# Side-chain swaps in a nanobody against a DUF1652 protein

The target is the DUF1652 domain-containing protein of Pseudomonas graminis.

Target sequence: MISTLELRHIIESSFLPQKCICTVNSVGTMTIQLMNPSTNQVDLTVPGIPISSLITMRAVADLVAQVREEHRLVLLSQRDSSSPLNSQG

Starting nanobody, numbered sequentially along its chain: QVQLVESGGGLVQAGGSLRLSCAASGFTFSRSTFWWYRQAPGKEREWVAAIRTVLGITWYADSVKGRFTISRDNAKNTVYLQMNSLKPEDTAVYYCNVHFVGRGNRVEEYWGQGTQVTVSA

In silico complex, binder last:
Amino acid sequence: MISTLELRHIIESSFLPQKCICTVNSVGTMTIQLMNPSTNQVDLTVPGIPISSLITMRAVADLVAQVREEHRLVLLSQRDSSSPLNSQG
Amino acid sequence: QVQLVESGGGLVQAGGSLRLSCAASGFTFSRSTFWWYRQAPGKEREWVAAIRTVLGITWYADSVKGRFTISRDNAKNTVYLQMNSLKPEDTAVYYCNVHFVGRGNRVEEYWGQGTQVTVSA
């Protein structure tokens, strides 16, 4: 069994060099935040992850892969949003 | 206004199947984490299954693995729980729960009102 501290460290380390902040509330629900390396602002927040479900390294790896893909989708959407016609014009 | 409305509960014989639905509105469904919980009389509420709606990763409690399947339909803003091979110990009120990012980058959590599932011997 992975301790909560070890779990947070494993997940946070999986995103290096990008800063990742894992928080776990008192009822065992994890929120993962990925920070933009240039601005240190939040790129993605993934809430509501059951830590009791993260009992194997495979489960952790699957979660990390999901978060990476969500982050990629958000970055694509931010590129579209950061150049709205009205903001450019 | 956030709403979660569960449906599909009922009475079923052991070995039977039911499909629960959780219809959602008032937030961005496709970027959310949904849970099914259940609570039997005199017992603590326990989680059953969860799904992250973005790409559909799922998690299951050991007691239901292989029998229950959580899924979502992003076009209908609905999460489902397909319950097969039901046992009397699955009898409970089943609750839909959601976490999402709201205004101010705040994590929000909401619960539905529940739907009764009763499995007779």
């Amino acid at each position: 069994m992975i301790s909560t501290l070890e779990l947070r460290h494993i997940i946070e380390s999986s995103f290096l060099p990008q800063k990742c902040i894992c928080t776990v509330n008192s009822v065992g629900t994890m929120t993962i935040q990925l920070m933009n390396p240039s601005t240190n602002q939040v790129d993605l927040t993934v809430p509501g992850i059951p830590i009791s479900s993260l009992i194997t390294m495979r489960a952790v790896a699957d979660l990390v892969a999901q978060v990476r893909e969500e982050h990629r989708l958000v970055l694509l959407s931010q590129r579209d949003s950061s150049s709205p016609l009205n903001s450019q014009g | 206004q956030v709403q979660l409305v569960e449906s599909g509960g009922g009475l079923v014989q052991a070995g039977g199947s039911l499909r629960l639905s959780c219809a959602a509105s008032g937030f961005t469904f496709s970027r959310s984490t949904f849970w099914w919980y259940r609570q039997a009389p005199g017992k603590e509420r326990e989680w059953v299954a969860a799904i992250r709606t973005v790409l559909g990763i799922t998690w299951y409690a050991d007691s239901v693995k292989g029998r229950f399947t959580i899924s979502r339909d992003n076009a209908k803003n609905t999460v489902y729980l397909q319950m097969n091979s039901l046992k009397p110990e699955d009898t409970a009120v089943y609750y839909c729960n959601v976490h999402f990012v709201g205004r101010g980058n705040r994590v929000e959590e909401y619960w539905g009102q529940g739907t009764q599932v009763t499995v007779s011997a």

Every structure and outcome here comes from computational prediction of the interface, not from measurement.

## A50→D and I57→V

The first candidate swaps the nanobody's A50→D and I57→V, and ranks far worse than the starting design, the initial reference. There, A50 rests against target P50, and I57 against target D62 and Q66. The candidate cannot be placed reliably. Burying a charge against proline may be costly, but shortening residue 57 could also contribute.

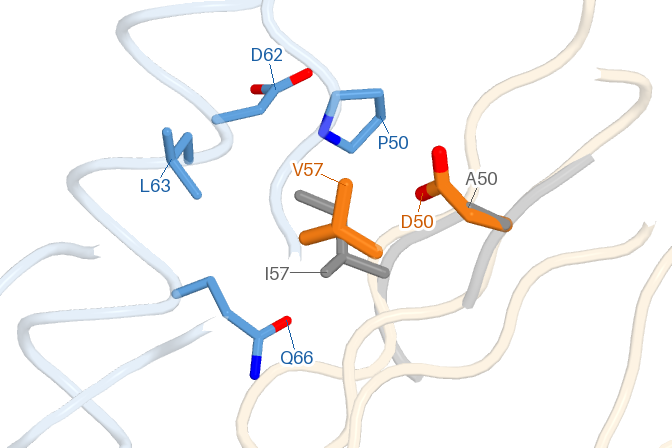
A50→D and I57→V laid onto the reference pose, with old side chains gray, new ones orange, and target P50, D62, L63 and Q66 blue. The close-ups each come from a single predicted structure, whose polar contacts are dashed; only those that persist from model to model count as bonds in the text.

## R31→E and A50→M

With R31→E and A50→M, the candidate comes out behind in the prediction. R31 only grazes target V74, and E31 finds no lasting partner. M50 gives up alanine's contact with target P50 and merely brushes I49. Although binder W59 gains target L63, position 50 may have little room for a long side chain.

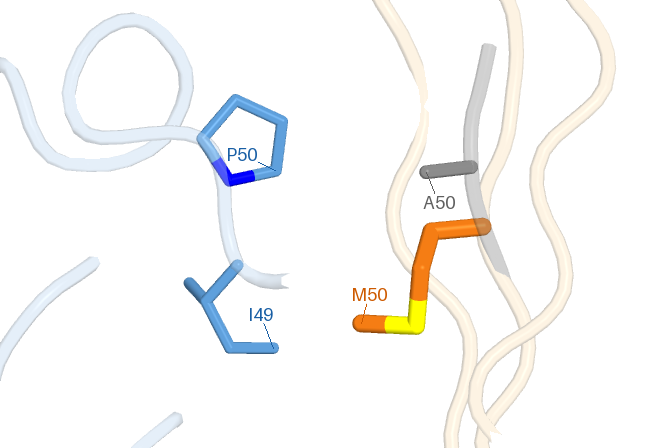
A50→M beside target I49 and P50.

## R52→S and L55→N

Together, R52→S and L55→N are predicted to be very harmful. In the reference, R52 lies against target V46 and forms a salt bridge with E70, while L55 meets target Q66 and E69. No dependable pose emerges, but the small polar replacements plausibly sacrifice both reach and nonpolar surface.

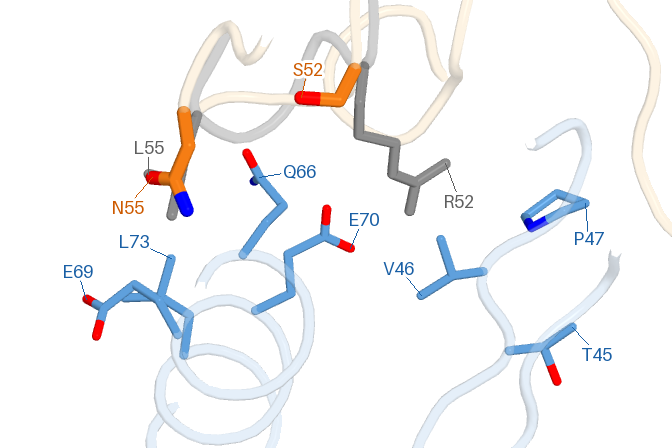
R52→S and L55→N laid onto the reference pose, near target V46, Q66, E69 and E70.

## R52→Y

On its own, R52→Y is predicted to be harmless, ranking about level with the reference, which keeps arginine. Tyrosine still contacts target V46 and E70, adds P47, and replaces the salt bridge with a hydrogen bond. A positive charge thus seems dispensable if the side chain can both cover V46 and bond to E70.

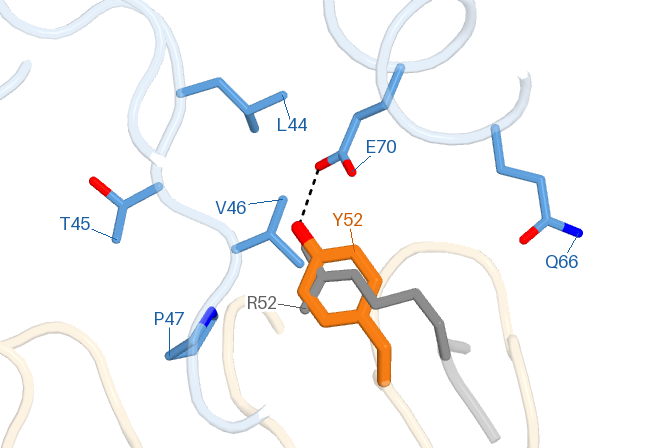
R52→Y with target V46, P47 and E70.

## R52→K and G56→Y

Pairing R52→K with G56→Y puts the candidate far behind in the prediction, without a trustworthy pose. Lysine retains the charge but lacks the flat group that arginine and tyrosine offer near target V46 and E70. Alternatively, tyrosine may fit poorly where G56 just skims target Q66.

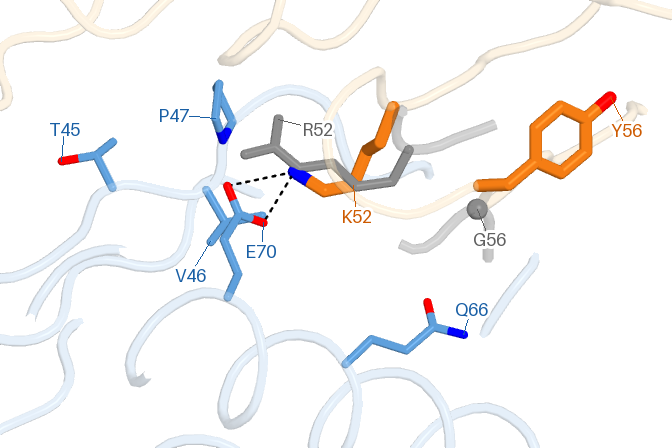
R52→K and G56→Y near target V46, Q66 and E70.

## W35→Y and N105→L

The candidate carrying W35→Y and N105→L ranks far worse. W35 hydrogen-bonds to the backbone of target G48 and leans on G48 and P50, whereas N105 hardly reaches target V42 and T45. The new contacts are uncertain, but suspicion falls on position 35, where tyrosine would put its hydrogen-bond donor in a different place.

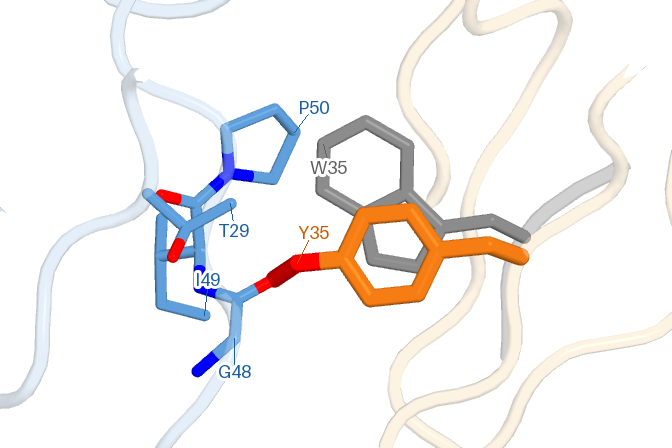
W35→Y beside target T29, G48, I49 and P50.

## V54→F and R103→G

Swapping V54→F and R103→G brings the candidate out ahead in the prediction, and it becomes the reference. Valine contacts only target E70, while phenylalanine extends to L73, about a helical turn along. Residue 103 has no stable contact before or after, so this added hydrophobic packing is the likelier cause.

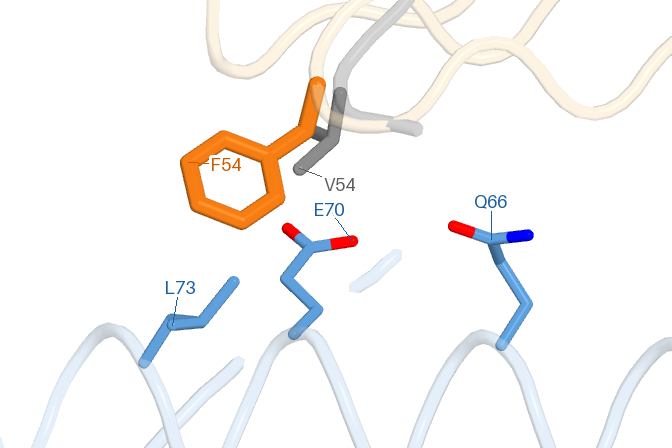
V54→F with target Q66, E70 and L73.

## F54→I

The single swap F54→I is predicted to be very harmful. Isoleucine keeps target E70 but loses L73, and binder W47 slips off target P50. Hydrophobicity alone appears insufficient: like valine, isoleucine branches close to the backbone and lacks the ring's reach.

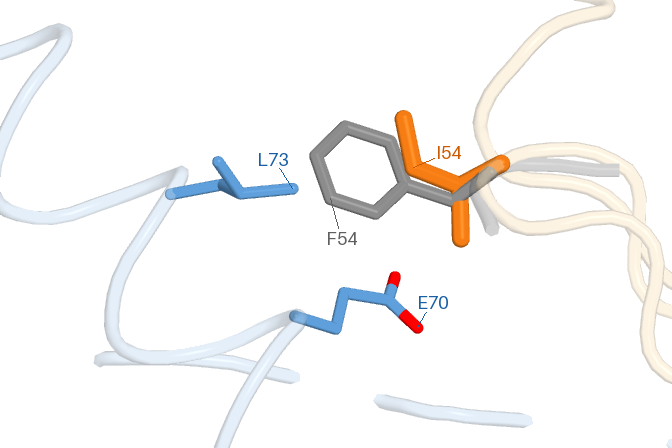
F54→I beside target E70 and L73.

## I57→M

With I57→M, the candidate ranks better and takes over as the reference. Isoleucine, at this stage, touches target L63 and Q66. Methionine holds both and adds D62, while binder R52 regains packing against target E70. A longer, unbranched chain probably follows this helical surface more easily.

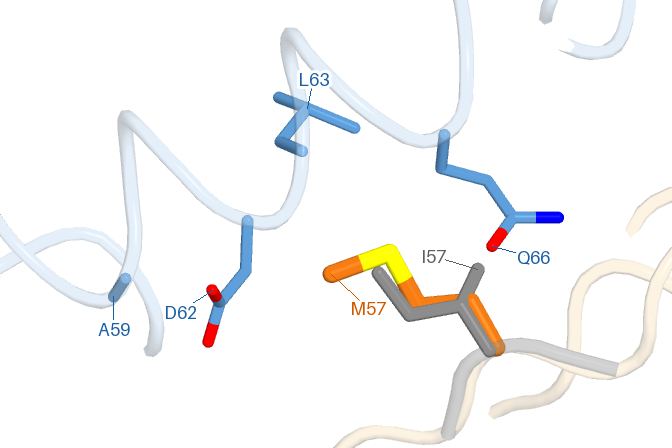
I57→M among target A59, D62, L63 and Q66.

## F54→L and V101→I

The combination of F54→L and V101→I comes out behind in the prediction. I101 meets target T45 and P47, just as valine does. L54, however, loses target L73, and binder W47 again parts from target P50. The resemblance to F54→I points toward the missing ring.

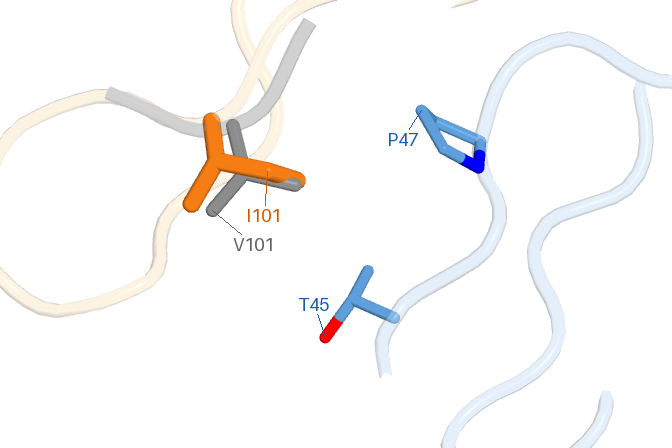
V101→I beside target T45 and P47.

## W35→H and E109→D

Jointly, W35→H and E109→D are predicted to be helpful, and both enter the reference. Histidine, like tryptophan, offers a ring NH. It preserves the hydrogen bond to target G48 and the contact with P50, though it no longer packs against G48. Residue 109 has no persistent partner in either form. These contacts do not explain the gain.

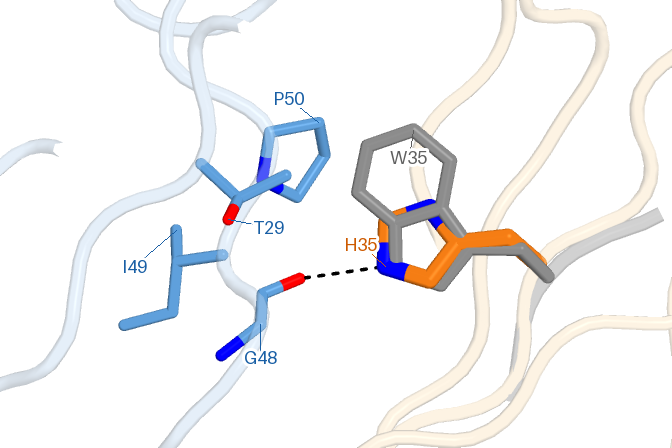
W35→H with target T29, G48, I49 and P50.

## T33→Y and G56→S

Introducing T33→Y and G56→S makes the candidate rank far worse. Y33 reaches target V46 and bonds to E70, but forfeits threonine's hydrogen bond to the backbone of target P47. S56 loses glycine's faint touch on target Q66. Binder A50, L55 and M57 each shed a contact, suggesting a wider disturbance of the fit.

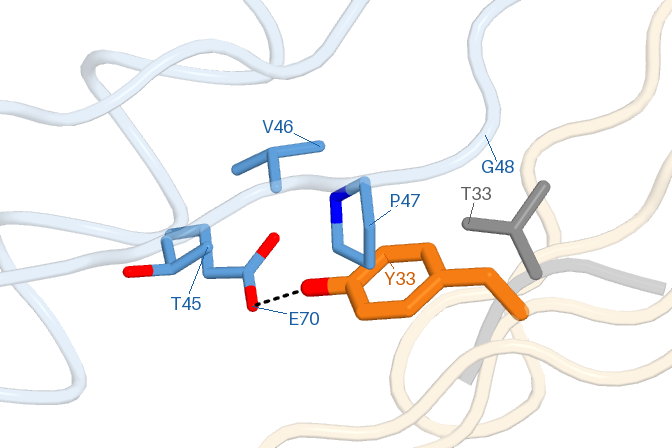
T33→Y near target V46, P47, G48 and E70.

## G56→Y and F100→Q

The swaps G56→Y and F100→Q come out about even in the prediction and are not kept. Before and after, residue 56 only grazes target Q66, and residue 100 target P47. The backbone of binder L55 gains hydrogen bonds to target Q66 and E70, but its packing against Q66 disappears. Tolerance of Y56 here hints that lysine is the problem in the earlier R52→K candidate, although the surrounding sequence differs.

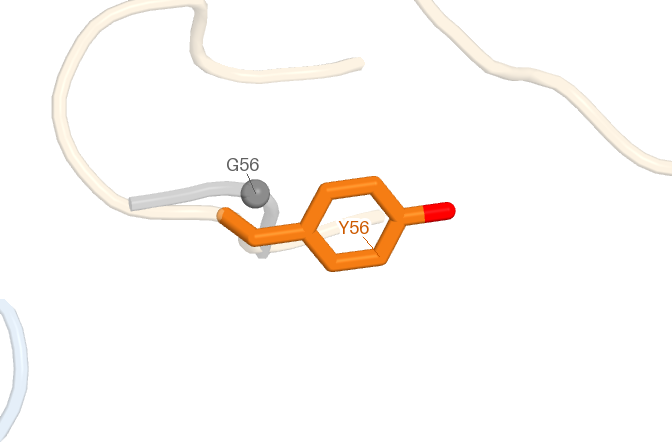
G56→Y, with no target residue near enough to draw.

## H35→V and R52→S

A candidate with H35→V and R52→S falls far behind in the prediction. V35 still touches target P50, but its side chain cannot hydrogen-bond to G48. S52 abandons target V46 and E70, and binder F54 and L55 both lose target L73. Removing two polar anchors probably unsettles the interface, though their shares cannot be separated.

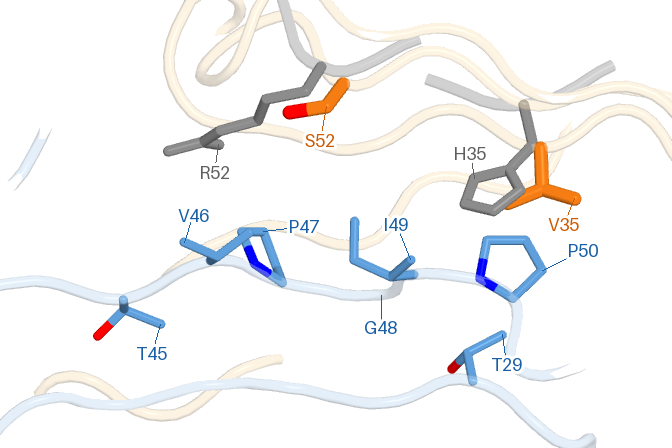
H35→V and R52→S with target V46, P47, G48 and P50.

## R52→Y and H99→K

Combining R52→Y with H99→K is predicted to be very harmful. Y52 again contacts target V46 and hydrogen-bonds to E70. K99 keeps target T29 and G48 but loses histidine's contact with P47. Since R52→Y alone is harmless in the starting design, the loss of ring-on-proline packing is the leading suspect, though the reference has since changed.

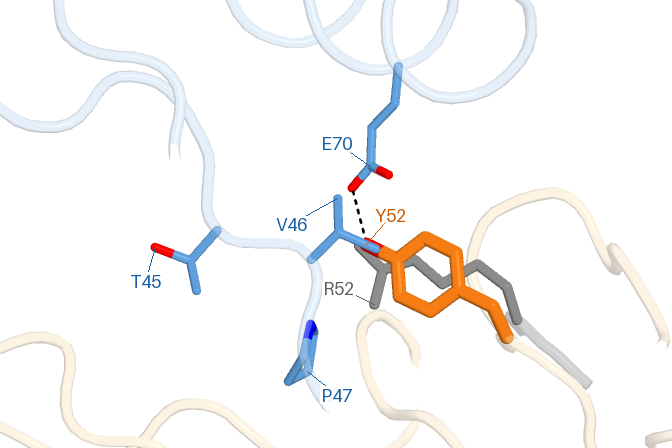
R52→Y near target T45, V46, P47 and E70.

## T33→Y

Made alone, T33→Y ranks far worse. Tyrosine touches target P47 but loses the backbone hydrogen bond and the contact with G48. Binder R52, M57 and W59 also lose packing, as though the ring were too bulky for the site. This swap could therefore account for the earlier result without G56→S.

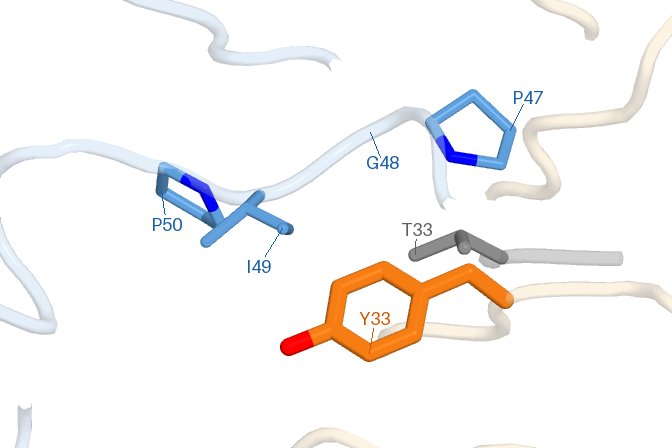
T33→Y beside target P47, G48, I49 and P50.

## The final design

The best design carries W35→H, V54→F, I57→M, R103→G and E109→D. It ranks far better than the start, and its interface is predicted with confidence.

Final sequence: QVQLVESGGGLVQAGGSLRLSCAASGFTFSRSTFHWYRQAPGKEREWVAAIRTFLGMTWYADSVKGRFTISRDNAKNTVYLQMNSLKPEDTAVYYCNVHFVGGGNRVEDYWGQGTQVTVSA

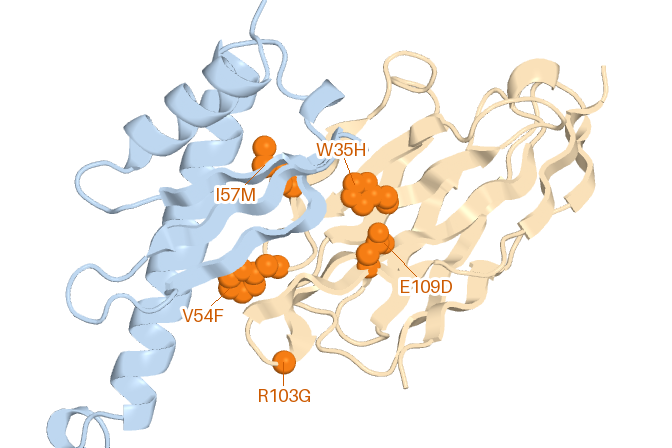
The final complex, with the target pale blue, the nanobody pale orange, and side chains that differ from the start as orange spheres.

Along the target's strand, from T45 to P50, the predictions favor hydrogen bonds to the backbone, surrounded by close packing. Binder T33 supplies a small donor for target P47, and binder H35 a ring donor for target G48. The nanobody's small A50 and aromatic W47 and W59 gather around target P50, while its H99, V101 and V107 cover target P47.

Along the target's helix, from D62 to L73, they favor side chains with reach: a flexible methionine at binder position 57, an aromatic ring at 54 and the retained leucine at 55. Binder R52 links the two surfaces through target V46 and E70, a role tyrosine can also fill in the starting design.

The predictions argue most directly against tyrosine at binder position 33 and isoleucine at 54. Less certainly, because the swaps come in pairs, they disfavor tyrosine or valine at 35, charged or long side chains at 50, serine or lysine at 52, leucine at 54, and lysine at 99.